Interviewer: The target is a peptidoglycan-binding domain-containing protein from Streptomyces, possibly just one domain of it: MNTGLGPAGSVDDAPVLARGDRGNNVLDLQRRLRTAGIGTAPLDGVYGQPTEAAVQNYQALRGIRTDPSGVYGPDTRAVLEAET

The starting antibody Fv, numbered sequentially along each chain, is: VH: DVQLQESGPSLVKPSQTLSLTCSVTGDSITSGYWSWIRKFPGNRLEYMGYVNYNGDTYYNPSLKSRISITRDTSKNQYYLDLNSVTTEDTATYYCANESTGYWGQGTLVTVSA VL: DIVLTQSPATLSVTPGNSVSLSCRASQSVKLSLHWYQQKSHESPRLLIKYALFRESGIPSRFRGRGRGTRFRLSINSVETEDFGMYFCQQTHSDSSTFGGGTKLEIK

Predicted complex (target, then binder):
Amino acid sequence: MNTGLGPAGSVDDAPVLARGDRGNNVLDLQRRLRTAGIGTAPLDGVYGQPTEAAVQNYQALRGIRTDPSGVYGPDTRAVLEAET
Amino acid sequence: DVQLQESGPSLVKPSQTLSLTCSVTGDSITSGYWSWIRKFPGNRLEYMGYVNYNGDTYYNPSLKSRISITRDTSKNQYYLDLNSVTTEDTATYYCANESTGYWGQGTLVTVSA
Amino acid sequence: DIVLTQSPATLSVTPGNSVSLSCRASQSVKLSLHWYQQKSHESPRLLIKYALFRESGIPSRFRGRGRGTRFRLSINSVETEDFGMYFCQQTHSDSSTFGGGTKLEIK
Repeated sequence: MNTGLGPAGSVDDAPVLARGDRGNNVLDLQRRLRTAGIGTAPLDGVYGQPTEAAVQNYQALRGIRTDPSGVYGPDTRAVLEAET
Repeated sequence: DVQLQESGPSLVKPSQTLSLTCSVTGDSITSGYWSWIRKFPGNRLEYMGYVNYNGDTYYNPSLKSRISITRDTSKNQYYLDLNSVTTEDTATYYCANESTGYWGQGTLVTVSA
Repeated sequence: DIVLTQSPATLSVTPGNSVSLSCRASQSVKLSLHWYQQKSHESPRLLIKYALFRESGIPSRFRGRGRGTRFRLSINSVETEDFGMYFCQQTHSDSSTFGGGTKLEIK
């Protein structure tokens, strides 16, 4: 539903993803991680230990220190989505 | 809100160790990255290093033999030690939280005989 | 070390006009380039993180663009409060570095 707010809510409205999450949002993350060069990211839609490690690796390779380590927060999402 | 405050001597003699404290409020130093940066006369900034949430450190290679960054999580403080200073180490020293981009007020340290 | 070269060193502008500040990296830093403002007697203030994203509370007249090795900070309709030093910083490697700065001053 369009609330008239324009596109301002795209990244800001997206959920933080972390260990224990699952579903299509996690699968999208995993695909983007692979596109960004993190070949160890699984493609199972499960934010388990391998996905947490893949996010940590991506954050290290991009110098992202503004989200918790291994957590797909707003800054990690913004950077990943901007390059994929 | 995270606040950082540098403290320590404003005058240090050559060959001595420069020791500074960063006192942190509003967040735990066991989360994120906590750095030291200095600004020389003439506005040049130099990244000195960090201590992170795991207690791991990174030191700028130009300083590696002389620098130590440590922390005391019970006091929520982290520290800079810079050994064997010379007048070239005269600068304003800042502590900073890299997660938020907040810096302390800075403290001028003059190295002079 | 990744060298960041800022230009110009000094930029004189009449309030109300727009400016663009440059930061060039000696090798790709992807989007891991940040812009700070430092006014006289103040601590540096983060304006733009990861090349593109304004920090909370930063006026919309500040805009970042670029990726890789070439970055710009634009300030539309400069206000008197905007004068001061501007630094870029890369965090692509653990060996973070800063540019030499651009002084924005009243014309």

Where do they meet?

Designer: At the target's Ala60 to Ser69 helix and loop, and its Asp75 to Glu83 helix. Heavy-chain Tyr33, Tyr50 and Glu98 surround target Arg65, while the light chain covers target Arg62 and that second helix. All structures and binding effects here are computed, not measured.

Interviewer: What does light-chain Lys30→Phe do?

Designer: It comes out ahead in the prediction and is kept. The lysine puts a positive charge beside target Arg62. Phenylalanine still lies against that arginine, presumably without the repulsion.

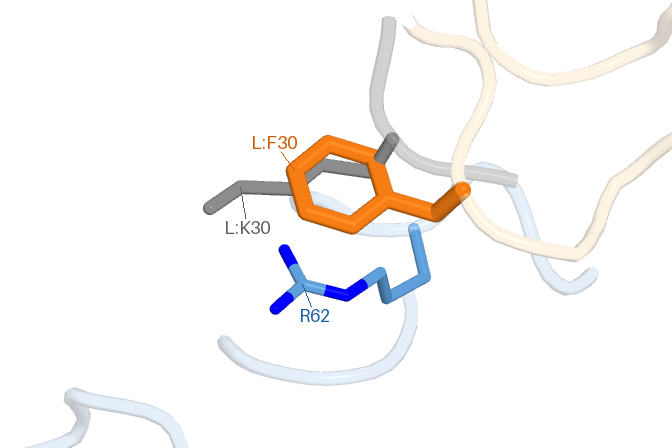
Light-chain Lys30→Phe beside target Arg62, with the old side chain gray, the new one orange and the target blue. Here and below, any dashes link polar atoms that lie close in one sampled model; the text goes by what most predictions agree on, which may be fewer bonds.

Interviewer: And heavy-chain Tyr58→Phe / light-chain Thr91→Val?

Designer: The modelled interaction gets much stronger, and both join the parent sequence. Heavy-chain 58 has no steady contact either way, and light-chain 91 only grazes the target around Gly63. Elsewhere, light-chain Tyr50 gains a hydrogen bond to target Arg65's backbone, and light-chain Phe53 reaches target Val79. The fit may improve indirectly, but neither change can be credited alone.

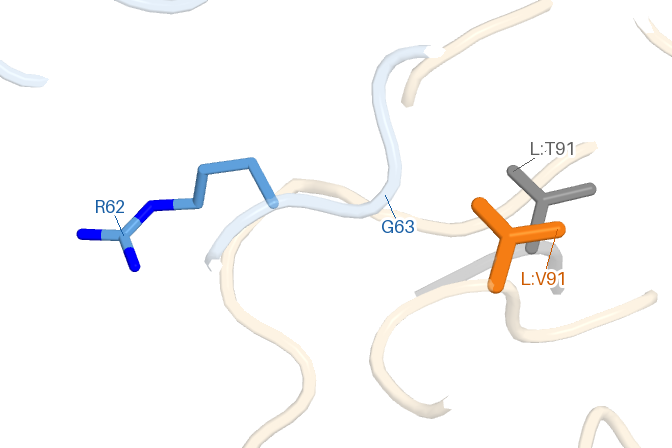
Light-chain Thr91→Val with target Arg62 and Gly63.

Interviewer: What about heavy-chain Ser99→Arg?

Designer: It is predicted to be harmless, but no better, so serine stays. A hydrogen bond to target Arg65's backbone gives way to contact with target Thr66, apparently an even trade.

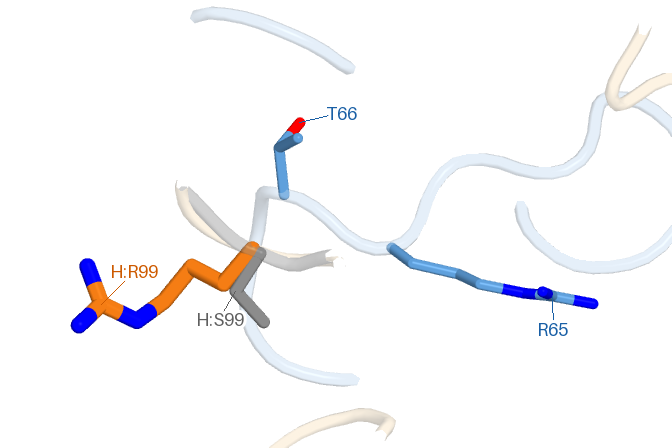
Heavy-chain Ser99→Arg with target Arg65 and Thr66.

Interviewer: How does heavy-chain Tyr33→Asp / heavy-chain Glu98→Tyr / light-chain Lys49→His fare?

Designer: It comes out far behind in the prediction, with no reliable placement on the target. The variant removes a ring against target Arg65 and salt bridges to target Arg65 and Asp75. Any of these losses could matter.

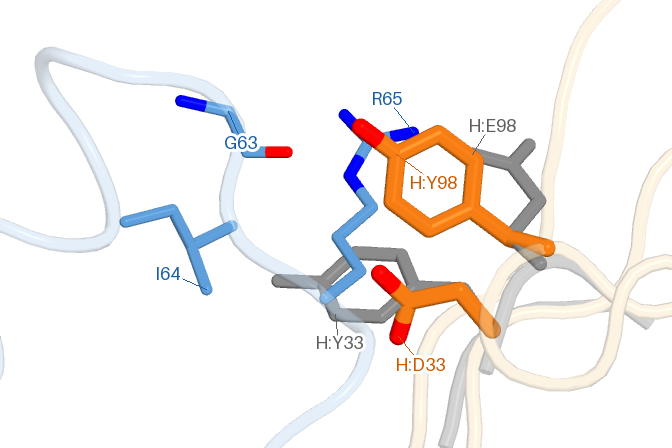
Heavy-chain Glu98→Tyr / Tyr33→Asp, laid onto the parent sequence's pose, with target Gly63, Ile64 and Arg65.

Interviewer: And light-chain Lys49→His alone?

Designer: That is predicted to be very harmful by itself. This framework lysine forms a salt bridge with target Asp75, which the shorter, mostly neutral histidine hardly reaches. Neighbouring light-chain Tyr50 also loses hold of target Thr66 and Asp75. Both length and charge probably count, so lysine stays.

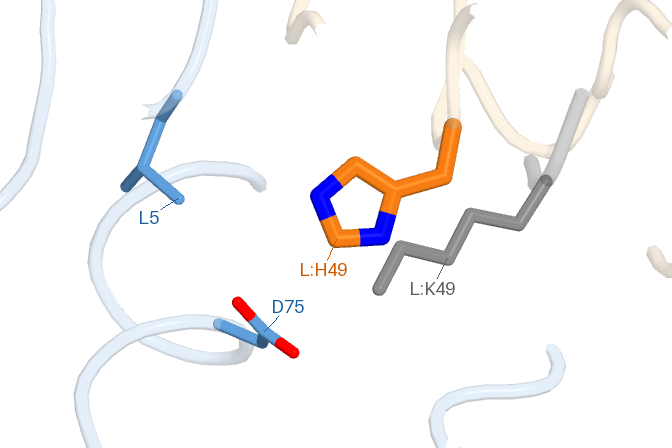
Light-chain Lys49→His with target Leu5 and Asp75.

Interviewer: What happens with light-chain Phe30→Gln / Tyr50→Met?

Designer: The modelled interaction gets much weaker, and no dependable binding position emerges. Gone are the ring against target Arg62 and the tyrosine that spans target Ile64, Thr66, Asp75 and Val79 while hydrogen-bonding to the loop. Flexible side chains may replace these flat surfaces poorly, though their effects cannot be separated.

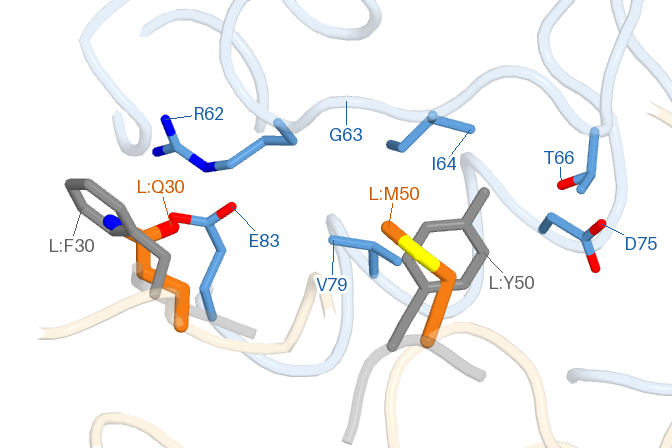
Light-chain Tyr50→Met / Phe30→Gln with target residues including Arg62, Ile64 and Val79.

Interviewer: What about light-chain Asp94→Phe?

Designer: The prediction is essentially unchanged, and aspartate stays. Its salt bridge with target Arg65 disappears, while phenylalanine merely brushes that residue and target Ala60. The bridge seems dispensable, perhaps because heavy-chain Glu98 already pairs with the arginine.

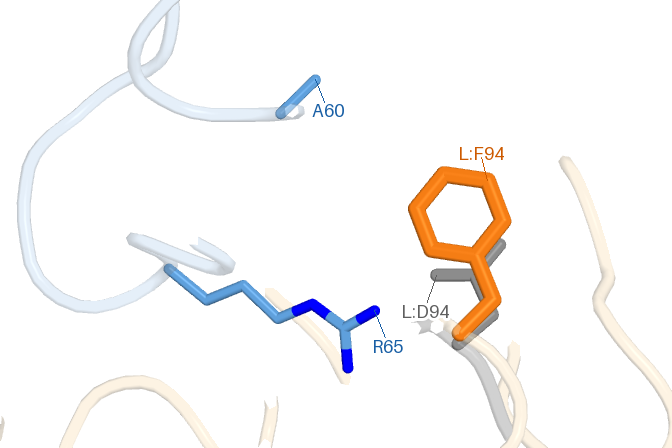
Light-chain Asp94→Phe with target Ala60 and Arg65.

Interviewer: And light-chain Val91→Trp?

Designer: It comes out behind in the prediction and is dropped. Tryptophan reaches target Thr66, but light-chain Ser32 switches its backbone hydrogen bond from target Arg62 to Gly63, and light-chain Phe53 loses target Val79. The bulky ring probably displaces its neighbours.

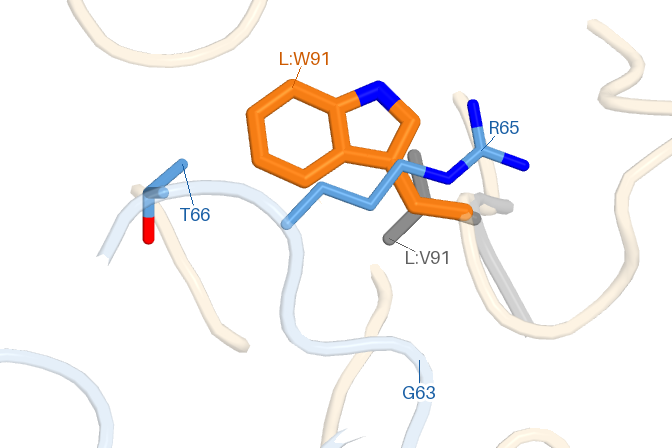
Light-chain Val91→Trp with target Gly63, Arg65 and Thr66, the old binder laid onto the new pose.

Interviewer: How does light-chain Phe53→Leu do?

Designer: It is predicted to be helpful and enters the parent sequence. Phenylalanine rests on target Ala78 and Val79, whereas leucine rests on Asp75 and Ala78. Light-chain Tyr50 gains target Gly63 but loses Asp75 and Thr66, hydrogen bond included. The smaller side chain may suit the helix better, though these mixed exchanges don't clearly explain the gain.

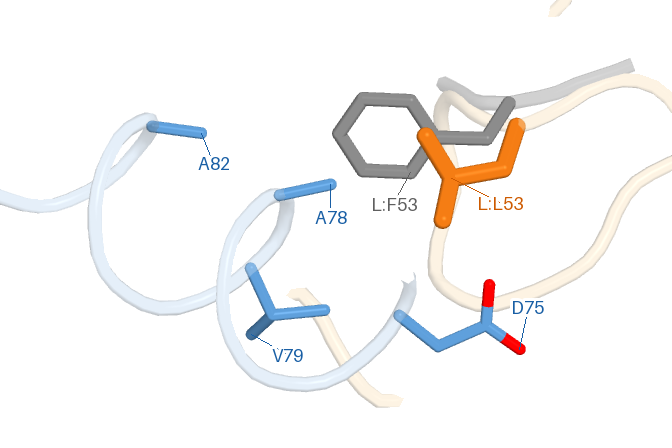
Light-chain Phe53→Leu with target Asp75, Ala78, Val79 and Ala82.

Interviewer: What about light-chain Val91→Thr / Ser93→Ala?

Designer: This variant falls far behind in the prediction, so neither is kept. Light-chain 91 still skims target Arg62 and Gly63, and 93 makes no lasting contact before or after. Light-chain Tyr50 loses target Gly63, but that hardly explains so large a drop.

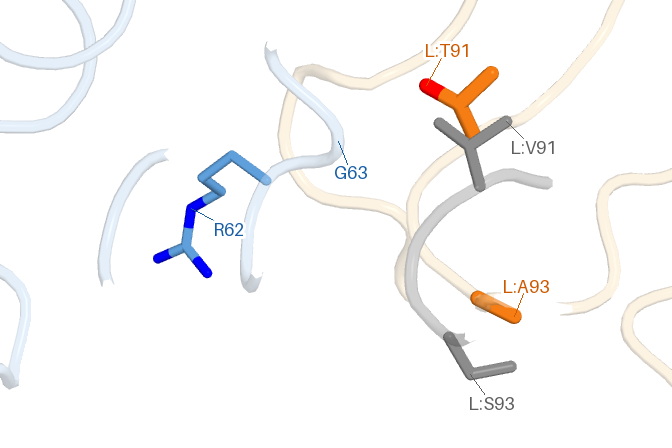
Light-chain Val91→Thr / Ser93→Ala with target Arg62 and Gly63.

Interviewer: And heavy-chain Tyr50→Glu / light-chain Tyr50→Ser?

Designer: The pair is predicted to be very harmful and is set aside. The glutamate forms a salt bridge with target Arg65, but heavy-chain Glu98 and light-chain Asp94 lose theirs. The serine gives up the tyrosine's backbone hydrogen bonds and scarcely reaches target Val79. The added acid seems only to replace existing partners, while a broad contact vanishes.

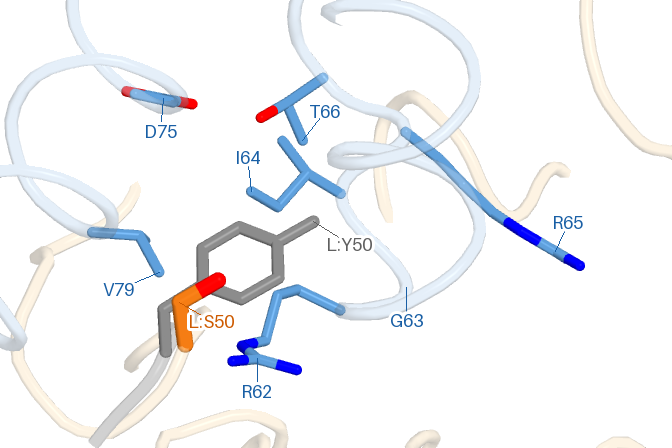
Light-chain Tyr50→Ser with target residues including Gly63, Ile64, Arg65 and Val79.

Interviewer: What does heavy-chain Tyr33→Glu / light-chain Tyr50→Arg / light-chain Leu53→Phe do?

Designer: The modelled interaction weakens sharply, leaving no trustworthy arrangement to inspect. Charges replace the rings against target Arg65 and the hydrophobic Ile64 and Val79, and the helpful leucine is undone. Each is a plausible cost, and none is kept.

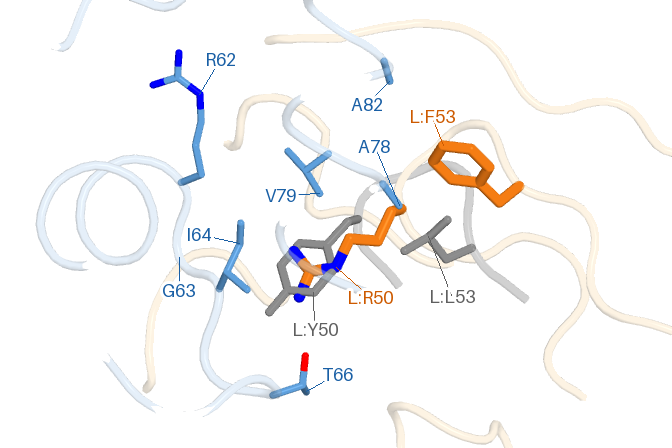
Light-chain Tyr50→Arg / Leu53→Phe with target residues including Ile64, Ala78 and Val79.

Interviewer: How about heavy-chain Ile29→Val / light-chain Glu55→Thr / light-chain His92→Leu?

Designer: They come out ahead in the prediction, and all carry forward. Only light-chain 92 touches the target, trading histidine's hydrogen bond to target Leu61's backbone for leucine's contact with Arg62. Light-chain Tyr50 also regains target Thr66. Nonpolar cover for the arginine may help, but the other changes could contribute indirectly.

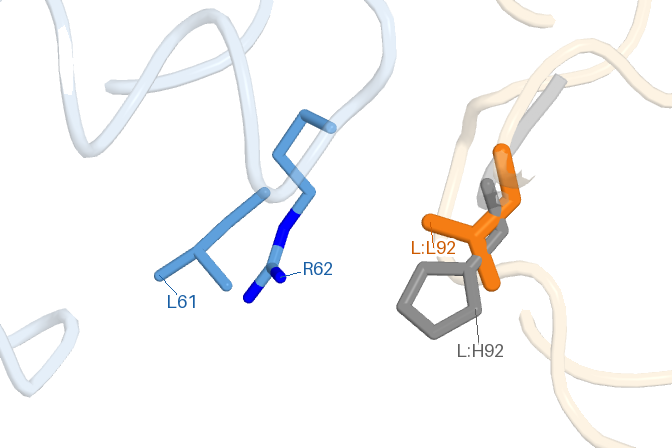
Light-chain His92→Leu with target Leu61 and Arg62.

Interviewer: And heavy-chain Phe58→Val / light-chain Phe30→Val / light-chain Ser32→Val?

Designer: Predicted binding gets much weaker, so the parent sequence stands. Both light-chain valines touch target Arg62, but the ring is gone, as is serine's hydrogen bond to that residue's backbone. Heavy-chain 58 remains out of contact. The binder shifts, light-chain Leu31 moves from target Val79 to Ala82, and light-chain Asp94 loses its salt bridge. Nonpolar contact alone apparently isn't enough.

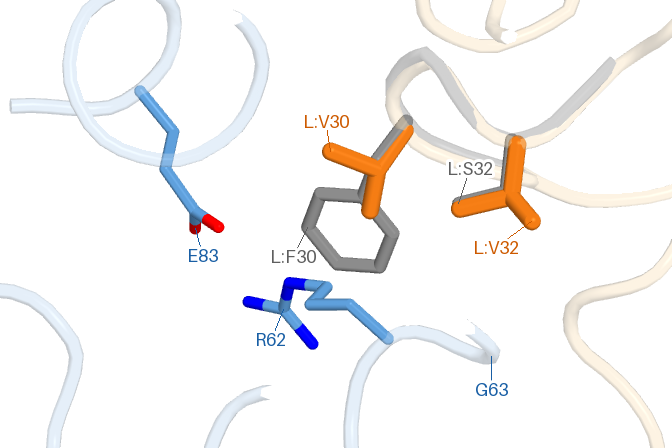
Light-chain Phe30→Val / Ser32→Val with target Arg62, Gly63 and Glu83, the old binder laid onto the new pose.

Interviewer: What about heavy-chain Tyr53→Asp / light-chain Tyr50→His / light-chain Val91→Thr?

Designer: The combination is predicted to be harmful and is not adopted. Aspartate loses the tyrosine's contact and hydrogen bond with target Ser69. Histidine keeps target Ile64, Asp75 and Val79 and bonds to Thr66, but loses the backbone bonds to Gly63 and Arg65. Threonine bonds to target Gly63's backbone, seemingly without making up the difference.

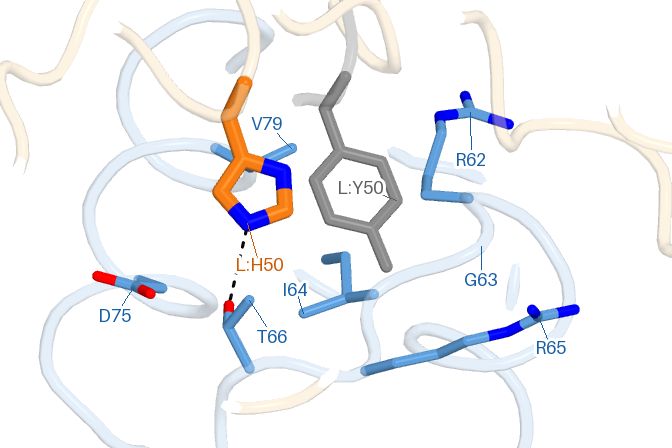
Light-chain Tyr50→His with target residues including Gly63, Arg65 and Thr66.

Interviewer: And light-chain Tyr50→Trp?

Designer: The modelled interaction gets weaker, so tyrosine stays. Tryptophan still covers target Ile64 and Val79 and hydrogen-bonds to Asp75, but misses the loop's backbone. Heavy-chain Tyr53 also loses target Ser69, and heavy-chain Glu98 sits less snugly against target Arg65. Tyrosine's size and hydroxyl together probably let it bridge loop and helix.

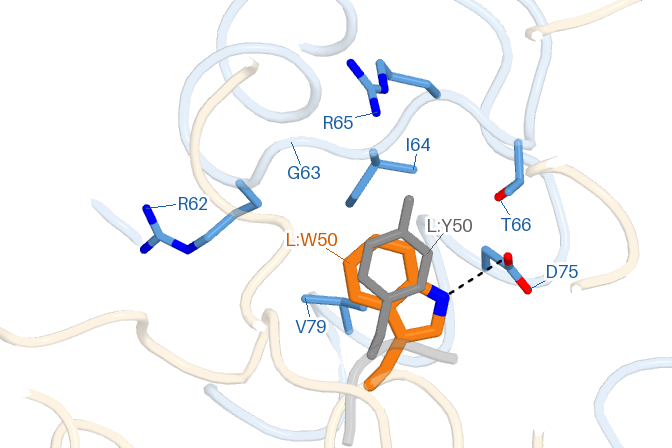
Light-chain Tyr50→Trp with target residues including Ile64, Asp75 and Val79.

Interviewer: Which design is best overall?

Designer: The one carrying heavy-chain Ile29→Val / Tyr58→Phe and light-chain Lys30→Phe / Phe53→Leu / Glu55→Thr / Thr91→Val / His92→Leu. It comes out far ahead of the start in the prediction, with a confidently modelled interface.

Its sequence is: VH: DVQLQESGPSLVKPSQTLSLTCSVTGDSVTSGYWSWIRKFPGNRLEYMGYVNYNGDTFYNPSLKSRISITRDTSKNQYYLDLNSVTTEDTATYYCANESTGYWGQGTLVTVSA VL: DIVLTQSPATLSVTPGNSVSLSCRASQSVFLSLHWYQQKSHESPRLLIKYALLRTSGIPSRFRGRGRGTRFRLSINSVETEDFGMYFCQQVLSDSSTFGGGTKLEIK

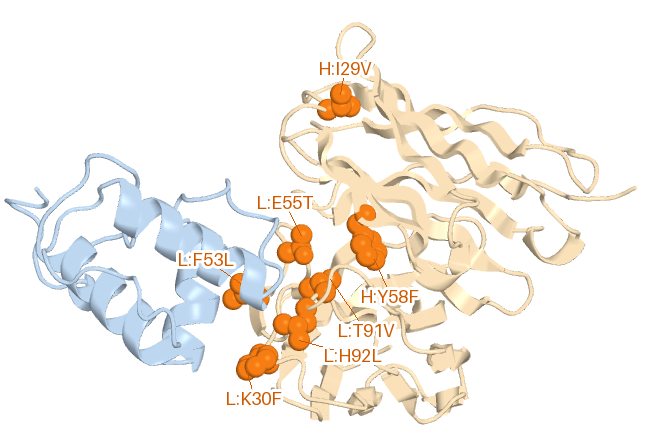
The final complex, target pale blue and binder pale orange, with side chains that differ from the start as orange spheres.

Interviewer: So what does this target want from a binder?

Designer: The predictions favor a long, positive lysine at light-chain 49 for target Asp75, and tyrosine at light-chain 50 to cover target Ile64 and Val79 while bonding to the loop's backbone. Light-chain 53 does better with leucine than phenylalanine against the helix, and light-chain 91 with compact valine than tryptophan.

Around target Arg62, they favor uncharged cover from light-chain Phe30. The best design also has light-chain Leu92 and Ser32 there, surrounds target Arg65 with heavy-chain Tyr33, Tyr50 and Glu98, and meets target Ser69 with heavy-chain Tyr53, although those positions change only in combinations. Heavy-chain 99 and light-chain 94 each tolerate the substitution tried.

The predictions argue against a positive charge at light-chain 30, bulk at light-chain 91, and replacing light-chain Lys49 or Tyr50. Variants that swap the tyrosines around target Arg65 for acids also fare badly, though always alongside other changes.